# Tuning a minibinder against a beetle lipid-recognition protein

The target is the MD-2-related lipid-recognition domain-containing protein from Acanthoscelides obtectus.

Target sequence: MGPALLTVLSVKQCKKYEEGDFTLKFRYHMYNKTIQLFDANISIPFDIDESLKGSVKCSRLDKKQSVFALEEKDLCHTLPKYVGDFFYDMEKKAKMPVGICPIKRGNYTVENAFIDLEKFKIKMFLEGSFYAKLEFSKGPRTLGCMEYEFKLSPK

Starting minibinder: DVSNVNPKNLLELKRESYRIFIMMFPPGPKFVVLNLAYERDLNDDGIKDEYIVQIVRKDFKGDGILEVIVRVYRLVDGKWVLIDEVKAEDLYQ

Predicted starting complex, target first:
């Protein structure tokens, strides 16, 4: 089974903004009939270091059946373990120092990026439509929460 | 009664699910849950039943050693009933 194409169907925040939260504006567009590209504006209000935790919970969209869940501490070091070289490509596009922890506070922009599953360490070979909730936290506080709907299809 | 599953069919379902798990999740992450849904005739009665195979990699004992557990659930009267639970290491002897 070859690598799947990931197409984002919707993105929304699941938490109202509070002072000191991450801000993410994510936009997507079709480059052609098959290839989707995205743009992002990211505001990071403090350095991302070993204290930032994250989780992903993924389910089938049509049946709400749980597919997988991941929880990790120290997202600064663990994101490459999941998304592989795609993570480093995004740092390059955002003009960040590549592979450096802590990730410095600031405002970052990514333009015309392709979500390239071939670069992911996690192999997304299941097909269909999915829902994923991504949360980032420091201690008891949720600093960001995004809900994605996406489709995985054969190339 | 969930005891009528053919052991060979059950073993192959667990092995199929574990192969998917190791393909999806390389070594490294300390807590991973994967749930795979199937329609299969594991009791050889000609009727497909619904199953969920759940695979969990976790430090169950708190000693820093990760273990992989494979659980199989069957849908019985609208409820998911656990019918098997094994260590992944036991799937291949």
């Amino acid at each position: 089974m070859g690598p799947a194409l990931l197409t984002v169907l919707s993105v929304k925040q699941c938490k109202k903004y509070e002072e000191g939260d991450f801000t993410l504006k994510f936009r997507y567009h079709m480059y052609n009939k098959t290839i989707q590209l995205f743009d992002a504006n990211i505001s990071i209000p403090f350095d991302i270091d070993e204290s930032l935790k994250g989780s992903v919970k993924c389910s089938r969209l049509d049946k709400k059946q749980s597919v997988f869940a991941l929880e990790e501490k120290d997202l600064c070091h663990t994101l490459p373990k999941y998304v592989g070289d795609f993570f480093y490509d995004m740092e390059k596009k955002a003009k960040m120092p590549v592979g450096i922890c802590p990730i410095k506070r600031g405002n970052y922009t990514v333009e015309n990026a392709f979500i390239d599953l071939e670069k992911f360490k996690i192999k997304m070979f299941l097909e269909g439509s999915f829902y994923a909730k991504l949360e980032f936290s420091k201690g008891p506080r949720t600093l960001g929460c995004m809900e994605y709907e996406f489709k995985l299809s054969p190339k | 009664d969930v005891s009528n599953v053919n052991p060979k069919n059950l073993l192959e379902l667990k092995r199929e699910s574990y192969r998917i798990f190791i393909m999806m999740f390389p070594p490294g992450p300390k807590f991973v849950v994967l749930n795979l849904a199937y329609e299969r005739d594991l009791n050889d009665d000609g009727i497909k039943d619904e199953y969920i195979v759940q695979i969990v990699r976790k430090d169950f004992k708190g000693d820093g050693i990760l273990e992989v557990i494979v659980r199989v659930y069957r849908l019985v009267d609208g409820k998911w009933v656990l019918i098997d639970e094994v260590k992944a290491e036991d799937l291949y002897q």

Every structure and outcome here is computed, and none has been measured.

## Step 1: Met24Ser/Leu34Val

Q: The binder's Met24, in the first helix, rests against target Phe125 and Leu126 and makes a backbone hydrogen bond with Lys123. Its Leu34, in the first strand, meets target Val67. Can both be smaller?

A: The variant ranks far worse than the starting design, which remains our reference, the best design so far. No reliable binding arrangement emerges. Lost nonpolar surface is a plausible cause, though either mutation could be responsible.

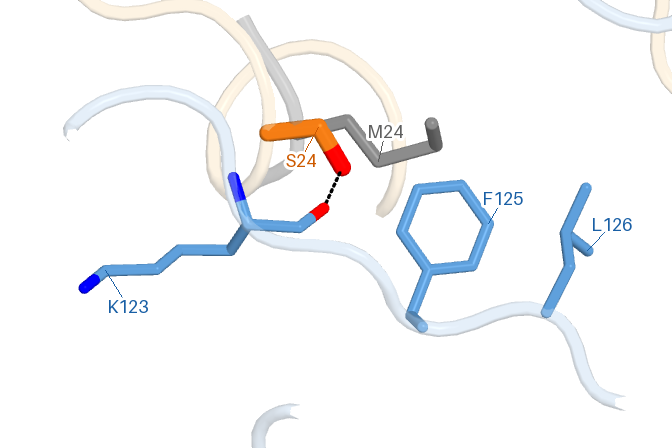
Met24Ser near target Lys123, Phe125 and Leu126, with the old side chain gray, the new one orange and target residues blue. Here and below, any dashes link polar atoms that lie close in one sampled model; only those that persist from model to model count as bonds in the text.

## Step 2: Ile20Val/Pro26Glu

Q: Helix residue Ile20 touches target Phe125, and Pro26, in the following loop, touches target Lys121. What happens when one is trimmed and the other becomes acidic?

A: This pair ranks far better and becomes the reference. Val20 still reaches Phe125, Glu26 has no consistent partner, and the binder's Pro29 gains contact with target Leu70. Removing a proline may let the loop settle differently, but the two mutations cannot be separated.

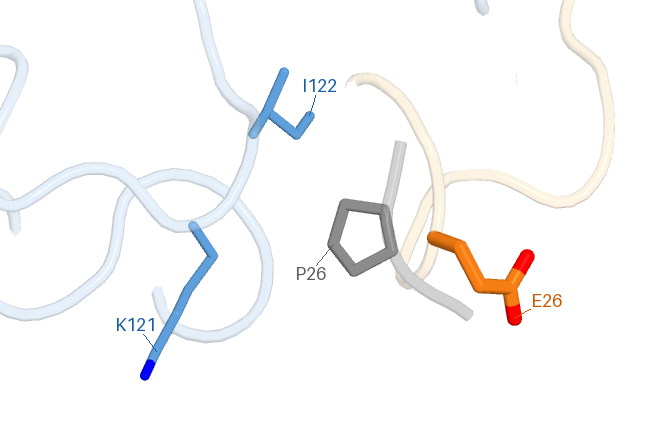
Pro26Glu with target Lys121 and Ile122.

## Step 3: Pro29Leu/Phe31Tyr

Q: Loop residue Pro29 lies against target Leu70 and Tyr82. Phe31, in the first strand, contacts target Glu71 and shares a backbone hydrogen bond with it. How do leucine and tyrosine compare?

A: They rank far worse. Leu29 keeps Tyr82 but loses Leu70, while Tyr31 touches Glu71 without the hydrogen bond. Proline restricts backbone shape, so replacing it may unsettle the entry into the strand.

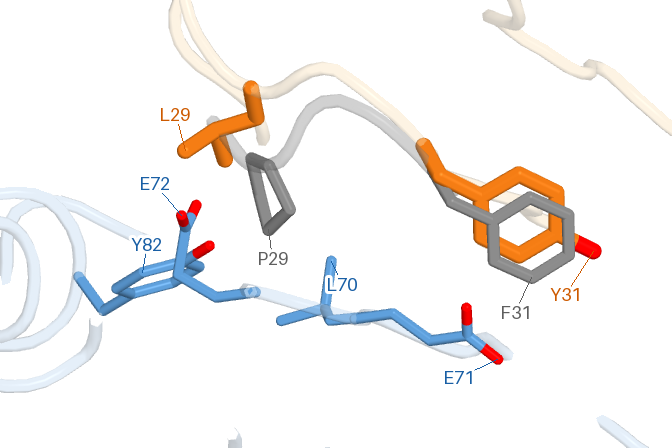
Pro29Leu/Phe31Tyr with target Leu70, Glu71, Glu72 and Tyr82.

## Step 4: Met23Tyr/Phe31Tyr

Q: Met23 in the helix leans on target Phe125, and Phe31 sits against target Glu71. What about tyrosine at both positions?

A: The design ranks far worse, and the prediction cannot place it with confidence. A rigid ring may fit less easily than flexible methionine, although Tyr31 has now appeared in two poorly ranked pairs.

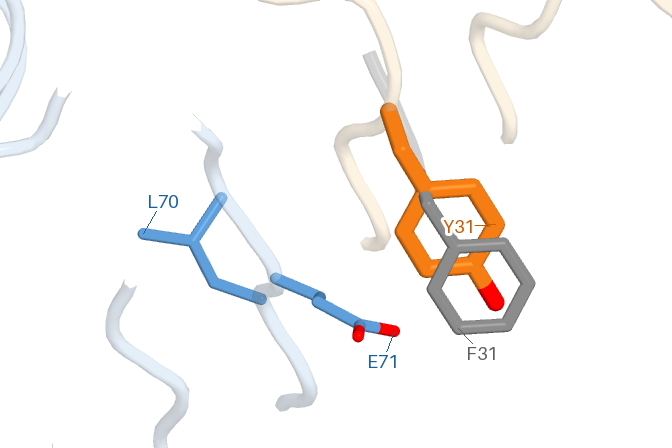
Phe31Tyr beside target Leu70 and Glu71.

## Step 5: Lys30Ile/Val33Tyr

Q: Loop residue Lys30 only grazes target Glu72, and strand residue Val33 makes a backbone hydrogen bond with target Ala69. What do more hydrophobic or bulkier replacements do?

A: Together they rank far worse. Yet Ile30 touches target Glu71, Glu72 and Lys73, and Tyr33 keeps the backbone bond, contacts target Ser66, Phe68 and Ala69, and hydrogen-bonds to Ser66. These added contacts do not explain the drop.

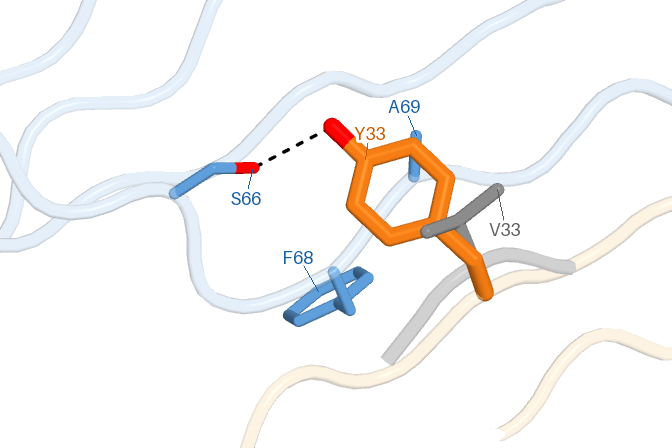
Val33Tyr with target Ser66, Phe68 and Ala69.

## Step 6: Val33Ala/Ala37Gly

Q: Val33 pairs with the backbone of target Ala69, and Ala37, farther along the strand, brushes target Gln65. What if both shrink?

A: The result ranks worse, though less severely than the previous step. Both interactions survive, and the binder's Phe31 also reaches target Ala69. Alanine and glycine favor strands less than the residues they replace, so the cost may lie in the binder's own structure.

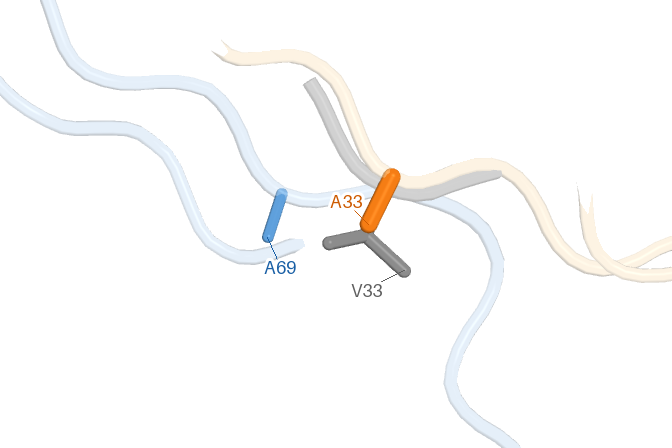
Val33Ala beside target Ala69.

## Step 7: Pro29Lys/Leu34Tyr

Q: Pro29 meets target Leu70 and Tyr82, while Leu34 now lightly contacts target Val67 and Phe68. Do a charge and an aromatic ring suit these spots?

A: This combination ranks far worse and yields no dependable complex. Lysine gives up proline's rigidity beside a largely nonpolar patch, and tyrosine may crowd the strand. Either could matter.

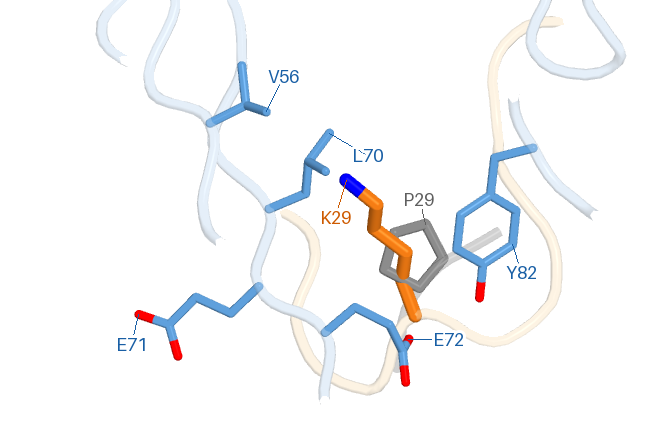
Pro29Lys, overlaid on the reference pose, with target Val56, Leu70, Glu71, Glu72 and Tyr82.

## Step 8: Pro29Tyr/Val32Ile

Q: Pro29 spans target Leu70 and Tyr82, and strand residue Val32 skims target Ala69 and Leu70. How does enlarging both play out?

A: It ranks far worse. Tyr29 touches target Lys81, Tyr82 and Ile122 and hydrogen-bonds to the Lys81 backbone, but leaves Leu70, which Ile32 contacts. The binder's Asn35 gains contact with target Ser66, while Phe31 loses its backbone bond to target Glu71. As in step 3, a changed loop may disturb strand pairing.

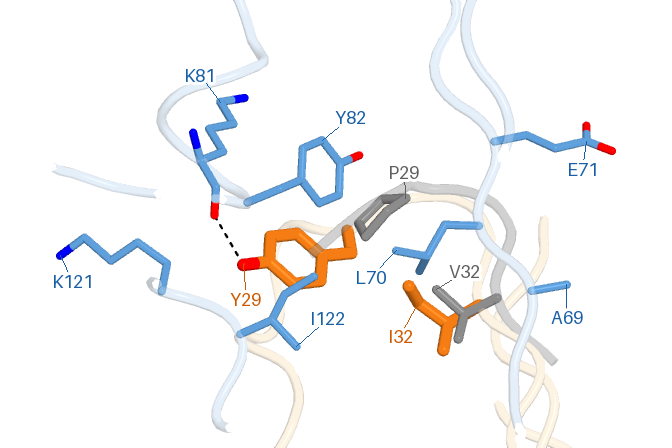
Pro29Tyr/Val32Ile among target Ala69, Leu70, Glu71, Lys81, Tyr82, Lys121 and Ile122.

## Step 9: Phe31Gly/Ala37Pro

Q: Phe31 both touches and hydrogen-bonds to target Glu71, and Ala37 just reaches target Gln65. What do glycine and proline do at these opposite ends of the strand?

A: The variant ranks far worse. Gly31 retains the backbone bond but has no side chain to lay against Glu71, and Pro37 sits more firmly on Gln65. Losing the ring and loosening the strand is a possible explanation.

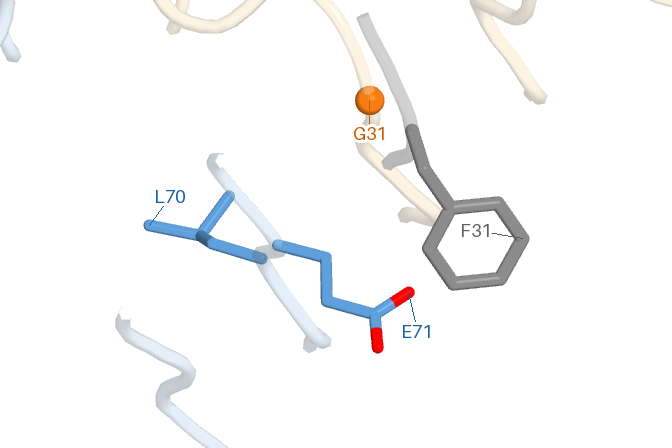
Phe31Gly next to target Leu70 and Glu71.

## Step 10: Val32Tyr/Ala37Ser

Q: Val32 makes glancing contact with target Ala69 and Leu70, as Ala37 does with target Gln65. How do two hydroxyl-bearing residues fare?

A: They rank far worse, with no trustworthy docking. Tyrosine is much the larger change and may not fit between the partners, but serine is not ruled out.

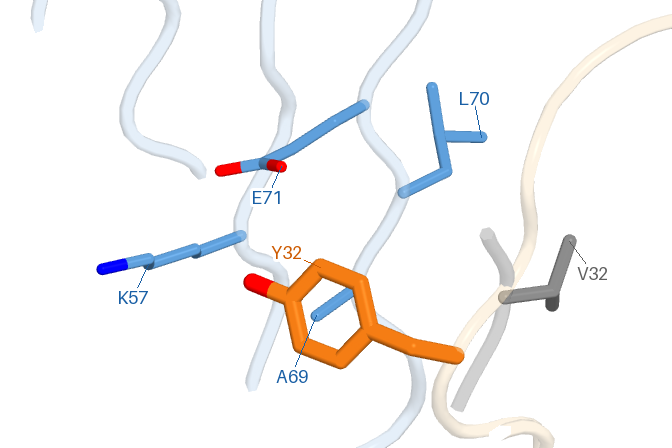
Val32Tyr with target Lys57, Ala69, Leu70 and Glu71.

## Step 11: Gly28Lys/Pro29Ala

Q: In the loop, Gly28 grazes target Tyr82, and Pro29 touches both Tyr82 and Leu70. What follows from replacing these neighbors?

A: The new loop ranks far worse. Lys28 reaches target Lys81, bringing like charges near each other, and Ala29 keeps only Tyr82. Every Pro29 replacement so far has ranked far worse, suggesting its shape matters, though each came with another mutation.

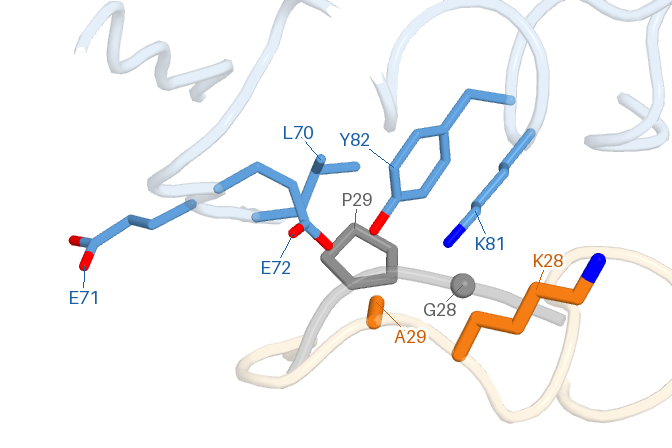
Gly28Lys/Pro29Ala with target Leu70, Glu71, Glu72, Lys81 and Tyr82.

## Step 12: Ala37Pro/Arg74Gln

Q: Ala37 lightly touches target Gln65, while the binder's Arg74, in the third strand, has no regular target contact. What happens with proline and glutamine here?

A: The design ranks far better, and both mutations join the reference. Pro37 nestles against Gln65, Gln74 makes no lasting contact, and the binder's Pro29 adds target Glu72. Proline may steady the strand's end, although the lost positive charge could also contribute. Since Pro37 is acceptable here, Phe31Gly looks the likelier problem in step 9.

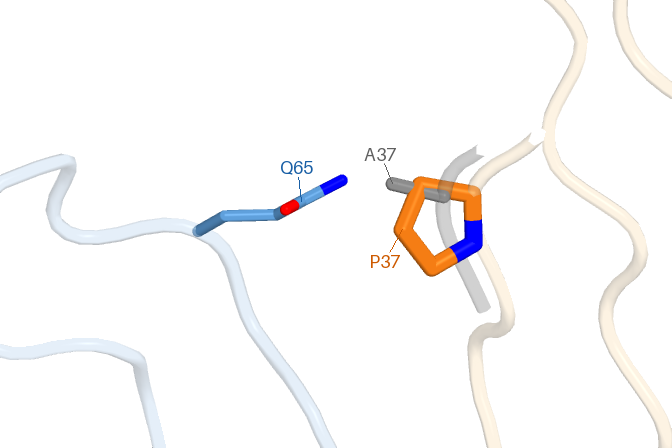
Ala37Pro beside target Gln65.

## Step 13: Pro27Ile/Val33Phe

Q: Loop residue Pro27 contacts target Lys121, and Val33 bonds to the backbone of target Ala69. Do larger hydrophobic residues suit them?

A: This pair ranks far worse. Ile27 keeps Lys121, and Phe33 keeps the backbone bond while contacting target Phe68 and Ala69. The binder's Asn35 shifts its hydrogen bond with target Ser66 onto that residue's backbone. The contacts give no clear reason, but an aromatic at position 33 again accompanies a large drop.

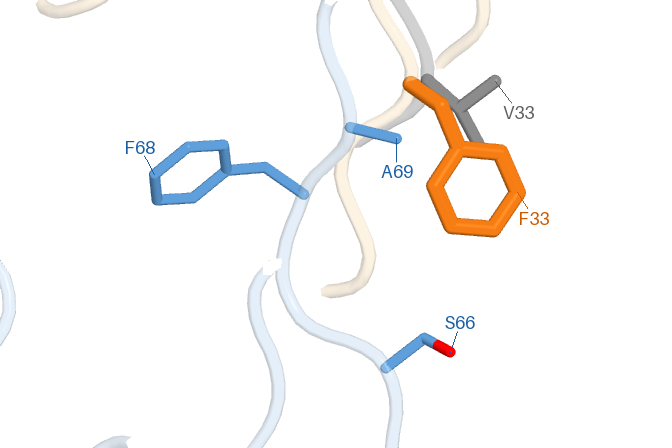
Val33Phe with target Ser66, Phe68 and Ala69.

## Step 14: Met23Tyr/Pro27Val

Q: Met23 rests on target Phe125, and Pro27 on target Lys121. How does tyrosine in the helix combine with valine in the loop?

A: The combination ranks far worse, and its placement on the target is uncertain. Step 4 also contained Met23Tyr and ended the same way, which casts suspicion on that ring.

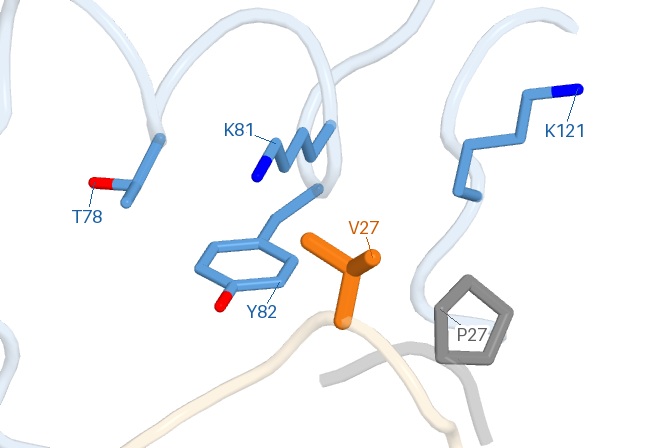
Pro27Val, overlaid on the reference pose, with target Thr78, Lys81, Tyr82 and Lys121.

## Step 15: Pro27Val/Lys30Ala

Q: Pro27 touches target Lys121, and the backbone of Lys30 now hydrogen-bonds to target Glu72. What if they become valine and alanine?

A: The variant ranks about the same, so the reference stays. Both interactions persist, though the binder's Gly28 loses a backbone hydrogen bond to target Tyr82. Alanine can supply the same backbone as lysine, which may explain the tolerance. With Val27 accepted here, Met23Tyr is the more probable cause in step 14.

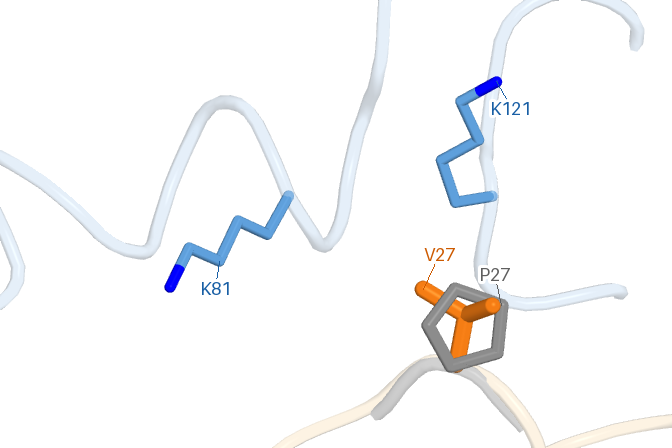
Pro27Val near target Lys81 and Lys121.

## Step 16: Met24Leu/Gly28Lys

Q: Met24 contacts target Phe125 and Leu126 and bonds to the Lys123 backbone, while Gly28 bonds to target Tyr82. How do leucine and lysine do?

A: They rank far worse, leaving no convincing bound structure. Branched leucine may fit differently from methionine, and lysine may strain the turn or repel target Lys81, its neighbor in step 11.

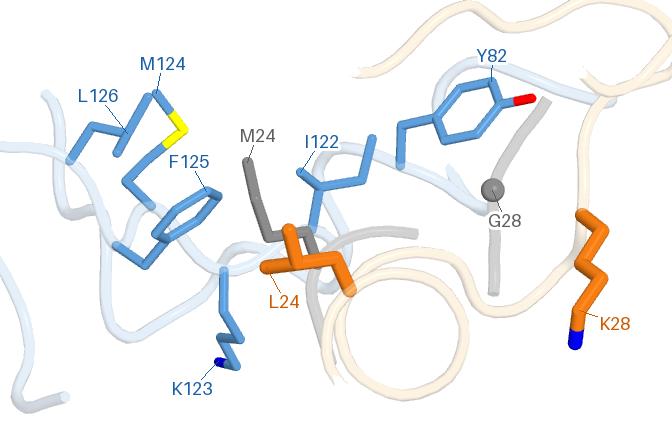
Met24Leu/Gly28Lys with target Tyr82, Ile122, Lys123, Met124, Phe125 and Leu126.

## Step 17: Phe25Tyr/Gly28Asn

Q: Helix residue Phe25 sits among target Phe68, Leu70 and Ile122, and Gly28 hydrogen-bonds to target Tyr82. What is the effect of making both more polar?

A: The variant ranks far worse, and no clear binding mode is found. A hydroxyl could be costly among those nonpolar residues, or the turn may need glycine's flexibility.

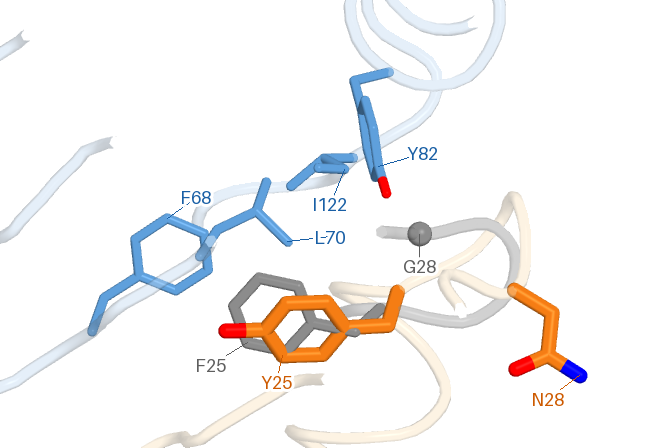
Phe25Tyr/Gly28Asn with target Phe68, Leu70, Tyr82 and Ile122.

## What this target wants

The best design is the reference from step 12, carrying Ile20Val/Pro26Glu/Ala37Pro/Arg74Gln. It ranks far better than the start, and its interface is predicted with confidence.

Final sequence: DVSNVNPKNLLELKRESYRVFIMMFEPGPKFVVLNLPYERDLNDDGIKDEYIVQIVRKDFKGDGILEVIVRVYQLVDGKWVLIDEVKAEDLYQ

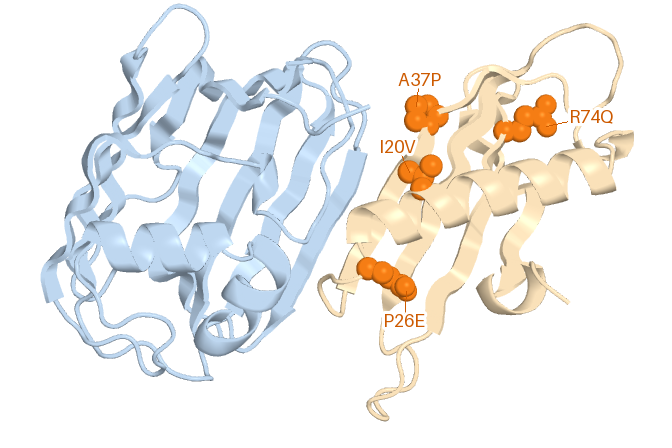
The final complex, with the target pale blue, the binder pale orange and side chains that differ from the start as orange spheres.

Because mutations came in pairs, preferences at single positions are inferences. In the binder's helix, the predictions favor flexible, nonpolar methionines at 23 and 24 against target Phe125, with Met24 also reaching Leu126, and Phe25 among target Phe68, Leu70 and Ile122. In the loop, they favor Gly28 beside target Tyr82 and Pro29 against target Leu70, Glu72, Tyr82 and Ile122. Positions 27 and 30 tolerate valine and alanine.

The binder's strand pairs through backbone hydrogen bonds from Phe31, Val33 and Asn35 to target Glu71, Ala69 and Val67, with Asn35 also bonding to Ser66. Here the predictions favor phenylalanine at 31, compact valines at 32 and 33, leucine at 34 and proline at 37, beside target Gln65.

They disfavor replacing Gly28 or Pro29, stripping down the strand's side chains, and introducing aromatics at 23 or 32 through 34. Extra contacts alone do not earn a better rank on this surface.